Mutating a minibinder against a DUF4143 domain-containing protein

Target, DUF4143 domain-containing protein: MSSSRPLQNTPQAFASQLREGHFNELRVALHLMLQGCLVRISFSDGRYDIEARTPRGRVWHVEVKWDKRAAESGRLYFEVENTRQRKPSGIMATSADLWCHVLGGGEQALLARVPRLREFLVRGGFRSVHTGGADSNSRGLLVPRERLDVPGFRWIRLPTVQDYFGEIFRRGSGGTQNGSR

Starting binder: MTLDEALAFLAEAYAGIPVTREVEELPAPSPNQQVVRVTYRHRETGRRVIFILRFRRATPDEEFQLVEMEMEVRD

Folding the sequences together gives this model.
């Protein structure tokens, strides 16, 4: 049955749509805010997903990629080429300064500087795979998760959006959520 | 996303947390933009989370849609 209305415009329906489309970007933004950054998410800018200004005034542009299967498979997929157009894509085309690769449900995410991640991918001899579908053809590199435990790459944990909102106000909580540092 | 939808999202995110909310419309750069500050303040600690929501419309006949969210924590 076709309806002229999309999903009903209730707060819950829109929150669900945001979680699916922009959820990981918000989780990453909240993580950076807890690190002391002033964070901006743009919903209409195609260059990057997030702008974060550190307390010292440095600005970082962050691109967020969701790799749904990486936590289960143990391998991260990095798109590097659009094979139909024969042009760089994904990590090789981004204008961002930082790449944030979110695995599965967000239990782990890789945060890395784009030039360092590009150099690592080019030199690593990783398996190249071709993926395709009705609306895209790409080539990517499959990288075993453990190969990404290198200096300069940061692994972070991304709790749910609701957990982040609760943790912003907590004092002295254990783990990585201690706010005033 | 409209302002009402953005406010509902934030209210859901803060459900069950003892906060107060203030909503203030700020001066906008043009008639086709709207800027709103939403401040959540924890009732016990006084810590604040501040959102600046920026909305845009193409013409006066269209609804404002969220184009940018800025956020920070203040003690």
């Amino acid at each position: 049955m076709s309806s002229s209305r999309p999903l009903q415009n209730t707060p819950q329906a829109f929150a669900s749509q945001l979680r699916e489309g922009h959820f990981n970007e918000l989780r990453v933004a909240l993580h950076l805010m807890l690190q002391g950054c002033l964070v901006r998410i743009s919903f209409s800018d195609g260059r990057y997903d997030i702008e974060a200004r550190t307390p010292r005034g440095r600005v970082w542009h962050v691109e967020v990629k969701w790799d749904k299967r990486a936590a289960e498979s143990g391998r991260l997929y990095f798109e590097v080429e659009n094979t139909r157009q024969r042009k760089p894509s994904g990590i090789m085309a981004t204008s961002a300064d930082l790449w944030c690769h979110v695995l599965g449900g967000g239990e782990q995410a890789l945060l890395a500087r784009v030039p360092r991640l590009r150099e690592f991918l080019v030199r690593g001899g990783f398996r190249s795979v071709h993926t395709g579908g009705a609306d895209s053809n790409s080539r990517g590199l499959l990288v075993p998760r453990e190969r990404l435990d290198v200096p300069g790459f940061r692994w972070i944990r991304l709790p749910t959006v609701q957990d982040y909102f609760g943790e912003i106000f907590r004092r002295g909580s254990g783990g990585t959520q201690n706010g005033s540092r | 996303m409209t302002l009402d939808e953005a406010l509902a999202f934030l209210a859901e995110a803060y459900a069950g947390i003892p906060v107060t909310r203030e909503v203030e419309e700020l001066p906008a750069p043009s008639p086709n933009q709207q800027v709103v500050r939403v401040t959540y303040r924890h009732r016990e600690t006084g810590r604040r989370v501040i959102f600046i929501l920026r909305f845009r419309r193409a013409t006066p006949d269209e609804e404002f849609q969220l184009v940018e969210m800025e956020m920070e924590v203040r003690d």

All structures and effects described here were computed rather than measured, and remain unverified predictions.

Mutating V to E at position 67 and E to W at position 70 in the binder was expected to lower affinity greatly. Both sat on strand 4, which paired with a target strand: V67 made a backbone hydrogen bond with target F43, and E70 lay against target L38. The variant could not be placed reliably on the target, so its contacts offered no explanation. The starting design remained the current lead.

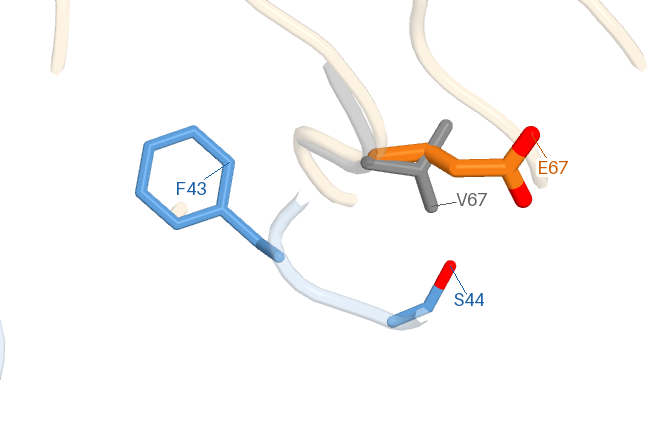
V to E at position 67 near target F43 and S44, with the variant laid onto the earlier design's pose, the old side chain gray, the new one orange and target residues blue. In every panel, a dashed line is a polar contact in that particular model; only those that persist from model to model count as bonds in the text.

The next variant changed V to I at position 49 and V to L at position 73. Relative to the current lead, predicted affinity was raised. On strand 3, I49 kept the valine's contact with target F169 and added target M33. On strand 4, L73 kept target M33 and added target I168. The larger side chains probably filled this hydrophobic patch more fully, and both were carried forward.

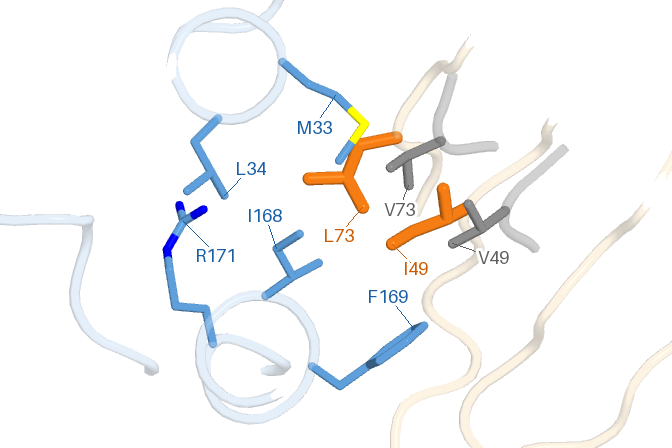
V to I at position 49 and V to L at position 73, with target M33, I168 and F169.

The modelled effect on binding of A to N at position 13 with R to Q at position 47 was negative. In helix 1, A13 had rested on target F165, whereas N13 met target V161. On strand 3, R47 had lain against target F169, while the shorter Q47 only grazed target I168, F169 and G172. Poorer coverage of either phenylalanine could have been responsible. Neither mutation was kept.

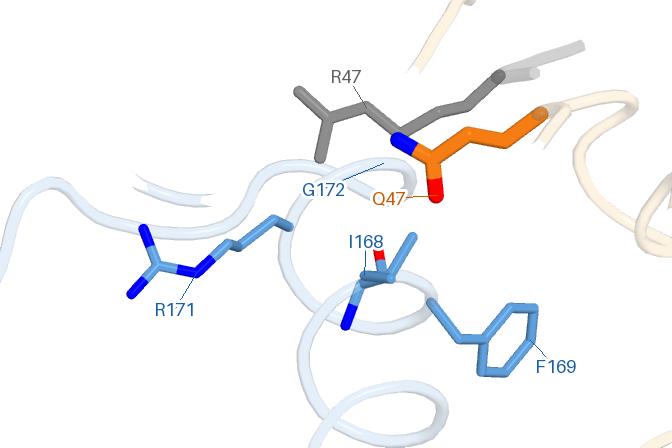
R to Q at position 47, with target I168, F169 and G172.

With F to L at position 9 and V to A at position 67, binding was predicted to be poorer. In helix 1, L9 still touched target L18 and F23 but no longer reached target L26. Binder A67 kept the backbone bond to target F43 and lost contact with target S44. Binder M69 gained target I41, apparently too little to offset the smaller side chains, and the variant was dropped.

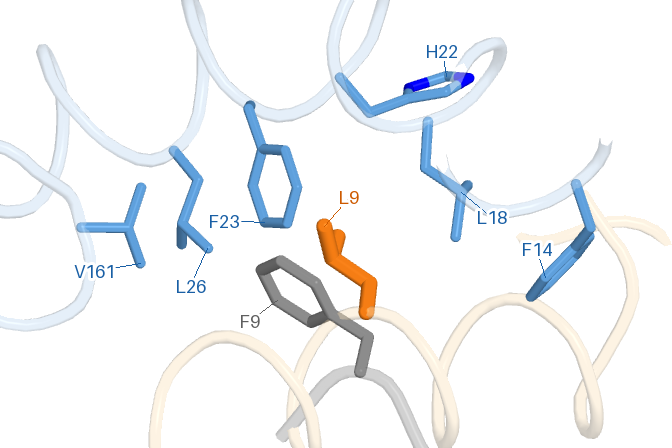
F to L at position 9, with target L18, F23 and L26.

For H to V at position 42, E to D at position 70 and M to Y at position 71, the computed change in binding was a large decrease. In the current lead, H42 touched target F169, E70 formed a salt bridge with target R40, and M71 nestled among target L26, A29, L30, M33, V39 and I41. A rigid tyrosine may not have fitted where flexible methionine did, but with three mutations and no dependable pose, that remained a guess. None was kept.

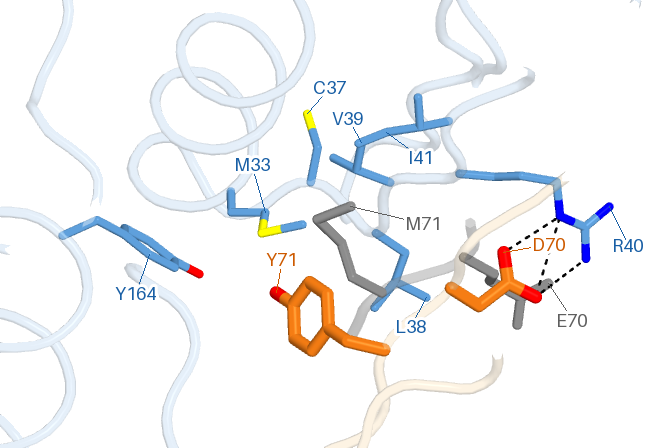
M to Y at position 71 and E to D at position 70, with target M33, V39, R40 and I41.

As I read the prediction, L to A at position 10, E to Y at position 12 and V to N at position 67 together made little difference to binding. Binder position 10 had no lasting target contact either way. Y12 exchanged a salt bridge with target R19 for a backbone hydrogen bond to target Q162. N67 lost target S44 but kept the bond to target F43, which needs only main-chain atoms. The current lead stood.

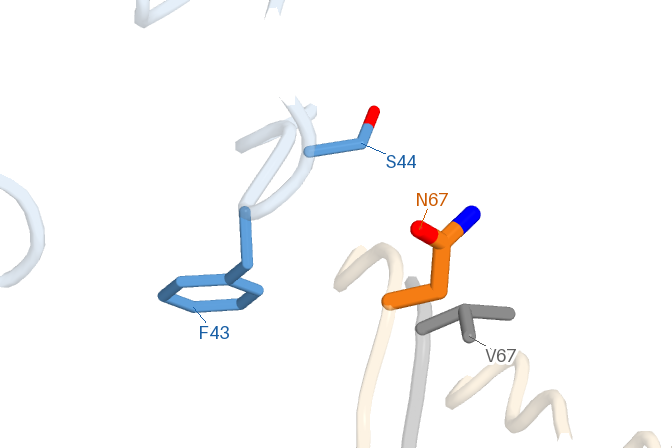
V to N at position 67, with target F43 and S44.

Mutating E to D at position 44 in the binder was expected to leave affinity about intact. Neither acid held a steady target contact from this loop, which probably explained why length mattered little. Binder M71 lost its contact with target L30 at no evident cost. The mutation was not adopted.

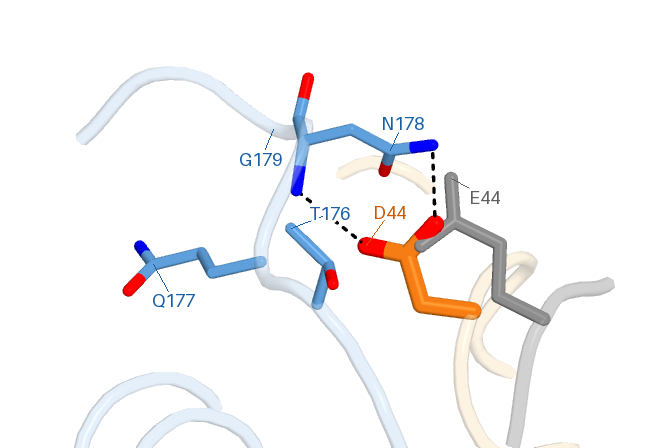
E to D at position 44, with target T176, Q177, N178 and G179.

Next came G to D at position 16, Y to T at position 40 and F to I at position 51. Against the current lead, predicted affinity was raised. On strand 2, T40 settled against target F169, which the tyrosine had only brushed. I51 gave up a marginal contact with target F165, and loop position 16 stayed off the interface. Elsewhere, binder F9, R47 and M71 lost target F23, F169 and I41, respectively. Smaller side chains may have let the sheet sit better on the target helix, though the contacts did not clearly explain the gain. All three mutations were carried forward.

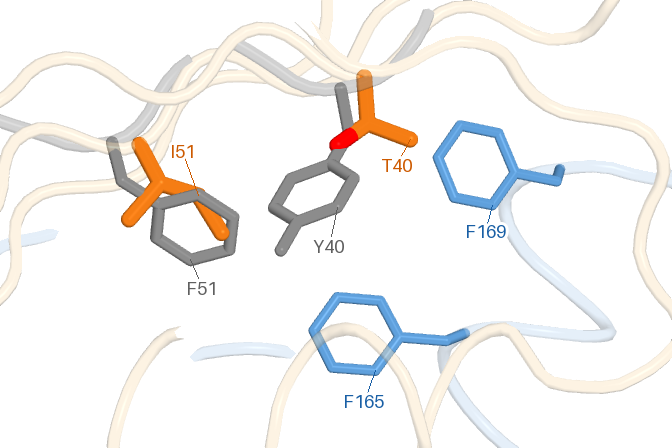
Y to T at position 40 and F to I at position 51, with target F165 and F169.

The effect of I to V at position 17 with I to S at position 49 on predicted binding was negative. Binder loop residue I17 had touched target F165 and F169, and I49 had spanned target M33, F165, I168 and F169. Each replacement reached only F169. A shorter valine and a small, polar serine probably left this hydrophobic surface underfilled, and both were discarded.

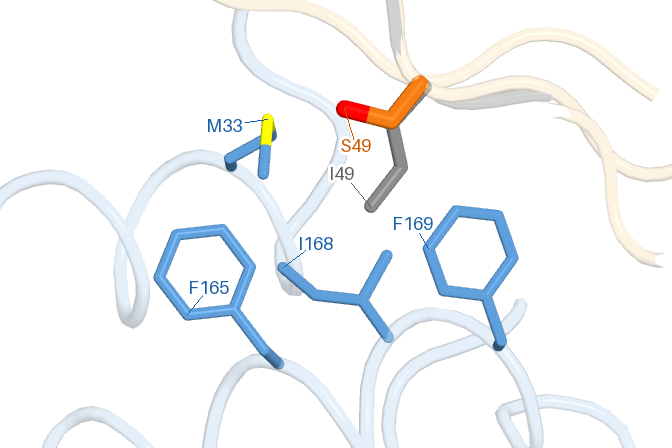
I to S at position 49, with target M33, F165, I168 and F169.

When I to V at position 49 was made alone, binding was predicted to be comparable. Valine lost target F165 and I168 but, unlike serine, held target M33 as well as F169. A smaller hydrophobic residue seemed sufficient here, hinting that binder L73 had contributed to the earlier paired gain. The current lead retained I49.

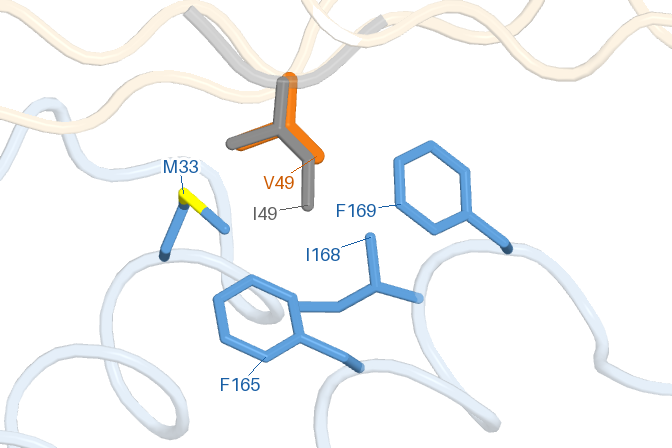
I to V at position 49, with target M33, F165, I168 and F169.

For Y to H at position 14, T to Y at position 40 and I to V at position 49, the computed change in binding was a decrease. Binder Y14 had lain against target F165 and F169, and T40 against F169, but neither replacement made a stable contact. V49 touched only target F169. Since valine alone had been tolerated, the loss probably involved the other mutations or the combination. The variant was set aside.

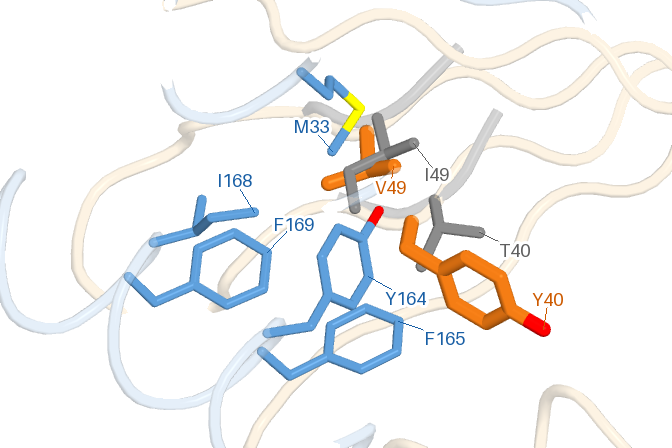
I to V at position 49 and T to Y at position 40, with target M33, F165, I168 and F169.

I read Y to F at position 14, I to L at position 17 and M to S at position 69 as a predicted loss for binding. Binder F14 and L17 both kept target F165 and F169, with L17 adding target G166. S69 preserved the backbone bond to target I41 but lost methionine's packing against target F43. Binder R47 regained target F169, while L73 lost target M33. Uncovering F43 was a plausible cause, though not an isolated one, and nothing was carried forward.

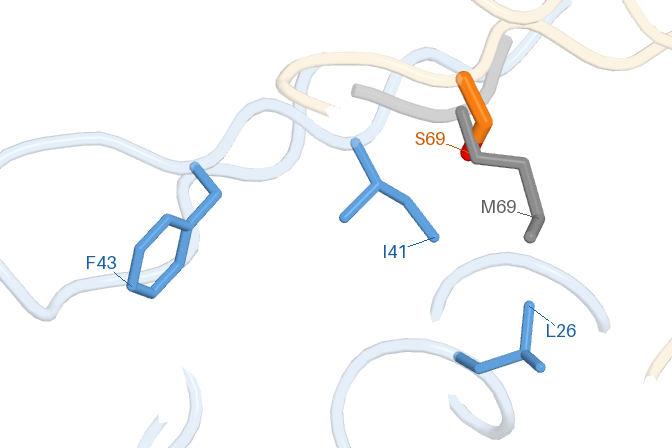
M to S at position 69, with target L26, I41 and F43.

Mutating E to K at position 68 in the binder was expected to lower affinity sharply. Lysine still lay alongside target R40, but the salt bridge was gone and two positive charges now sat together. Other contacts shifted too, including the loss of target M33 by binder I49. As the only mutation, the charge reversal pointed strongly to a need for an acid opposite R40. E68 stayed.

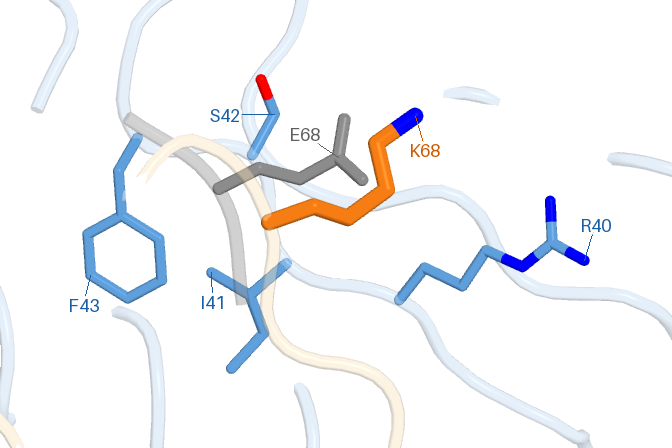
E to K at position 68, with target R40, I41, S42 and F43.

The next variant carried V to L at position 19, on strand 1. Relative to the current lead, modelled affinity was lowered. Both side chains touched target F169, but binder Y14 lost that residue, F9 lost target V161 and L73 lost target M33, while E70 gained packing with target R40. The bulkier leucine may have nudged its neighbours out of place, and V19 was retained.

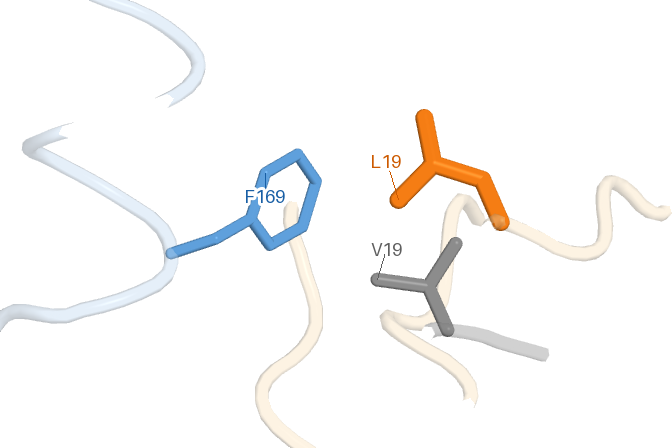
V to L at position 19, with target F169.

The predicted effect on binding of I to R at position 49 with E to D at position 68 was strongly negative. R49 touched target I168 and F169 and hydrogen-bonded to the I168 backbone, but it lost target M33 and F165 and brought a charge into a hydrophobic patch. D68 stayed beside target R40 without forming the salt bridge, perhaps because aspartate was too short. Either mutation could have driven the loss, and neither was kept.

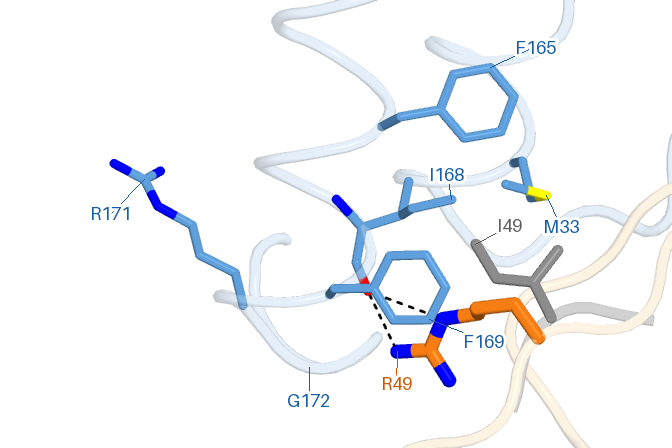
I to R at position 49, with target M33, F165, I168 and F169.

With Y to H at position 14 on its own, binding was expected to be comparable. This helix 1 residue kept target F165 and let go of target F169, while binder F9 picked up target F14. Binder H14 and V49 had now each been tolerated singly, so their earlier loss alongside Y40 probably reflected that tyrosine or a cumulative effect. The current lead was unchanged.

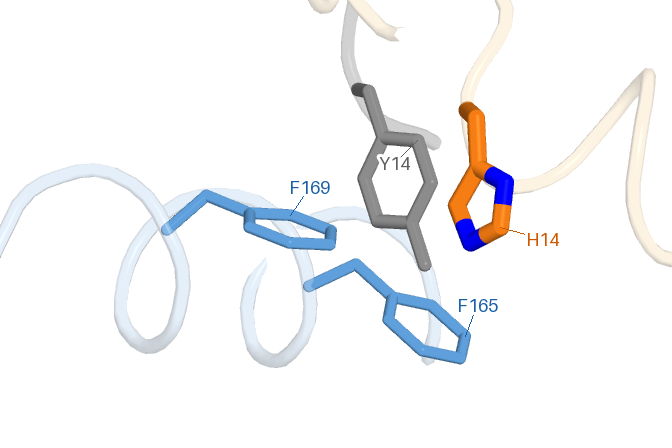
Y to H at position 14, with target F165 and F169.

For F to Y at position 9, E to F at position 70 and E to D at position 72, the computed change in binding was essentially none. Y9 kept target L26 and V161 and traded target L18 for R19 and F23. F70 lost target L38 and the salt bridge to target R40, only skimming that strand, while D72 still touched L38. Added packing by binder R47, M69 and M71 may have compensated, or the position 70 bridge may have been dispensable. The variant was not adopted.

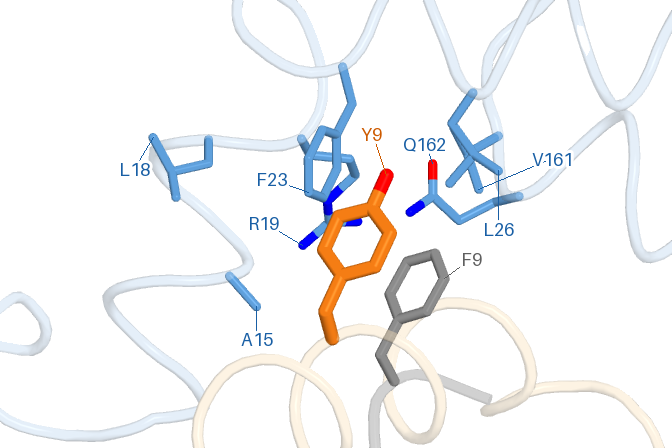
F to Y at position 9, with target L18, R19, F23, L26 and V161.

By my reading, Y to M at position 14 was a predicted gain for binding. Methionine kept target F165 and lost target F169, just as histidine had, so the local contacts did not explain the improvement. Binder M1 gained target H22, F9 moved from target L18 and V161 to target R19 and H22, and T40 lost target F169. A flexible hydrophobic side chain may have let helix 1 settle more favorably. The mutation was kept.

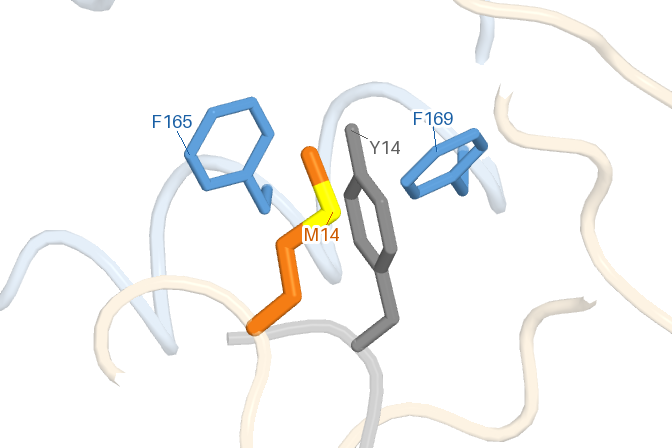
Y to M at position 14, with target F165 and F169.

That variant was the best overall, with a confidently modelled interface and far better predicted binding than the start. It carried Y to M at position 14, G to D at position 16, Y to T at position 40, V to I at position 49, F to I at position 51 and V to L at position 73.

Final binder: MTLDEALAFLAEAMADIPVTREVEELPAPSPNQQVVRVTTRHRETGRRIIIILRFRRATPDEEFQLVEMEMELRD

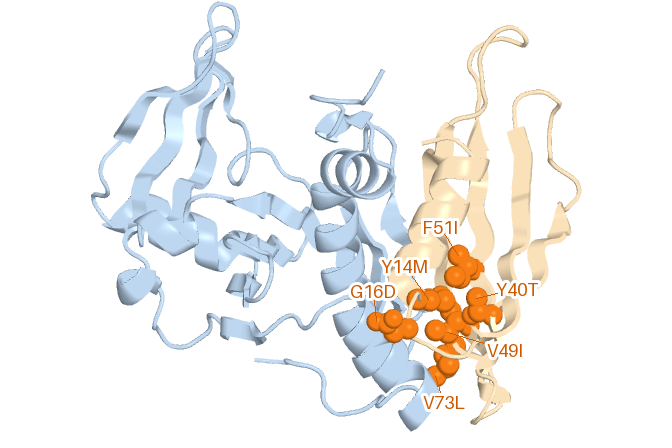
The whole final complex, with the target pale blue, the binder pale orange and side chains that differ from the start as orange spheres.

The predictions favored a binder whose strand 4 paired with the target strand, through backbone bonds from positions 67, 69 and 71 to target F43, I41 and V39. The clearest side-chain preference was glutamate at binder position 68, bridging to target R40, whereas the acid at position 70 appeared more replaceable. Binder M69 covered target F43, and M71 sat among target L26, L30 and M33. Both methionines seemed worth keeping, although each was only replaced alongside other mutations.

Around target M33, F165, I168 and F169, the predictions favored mostly aliphatic binder residues of moderate size: M14, I17, V19, isoleucine or valine at position 49, and L73, with T40 and I51 favored as part of a group. An aromatic ring at binder position 9 suited the surface around target F23 and L26. The changes to avoid were lysine at binder position 68 and leucine at position 19, each unfavorable alone. Combined mutations also cautioned against a polar or charged residue at position 49, aspartate at 68, serine at 69 and tyrosine at 71.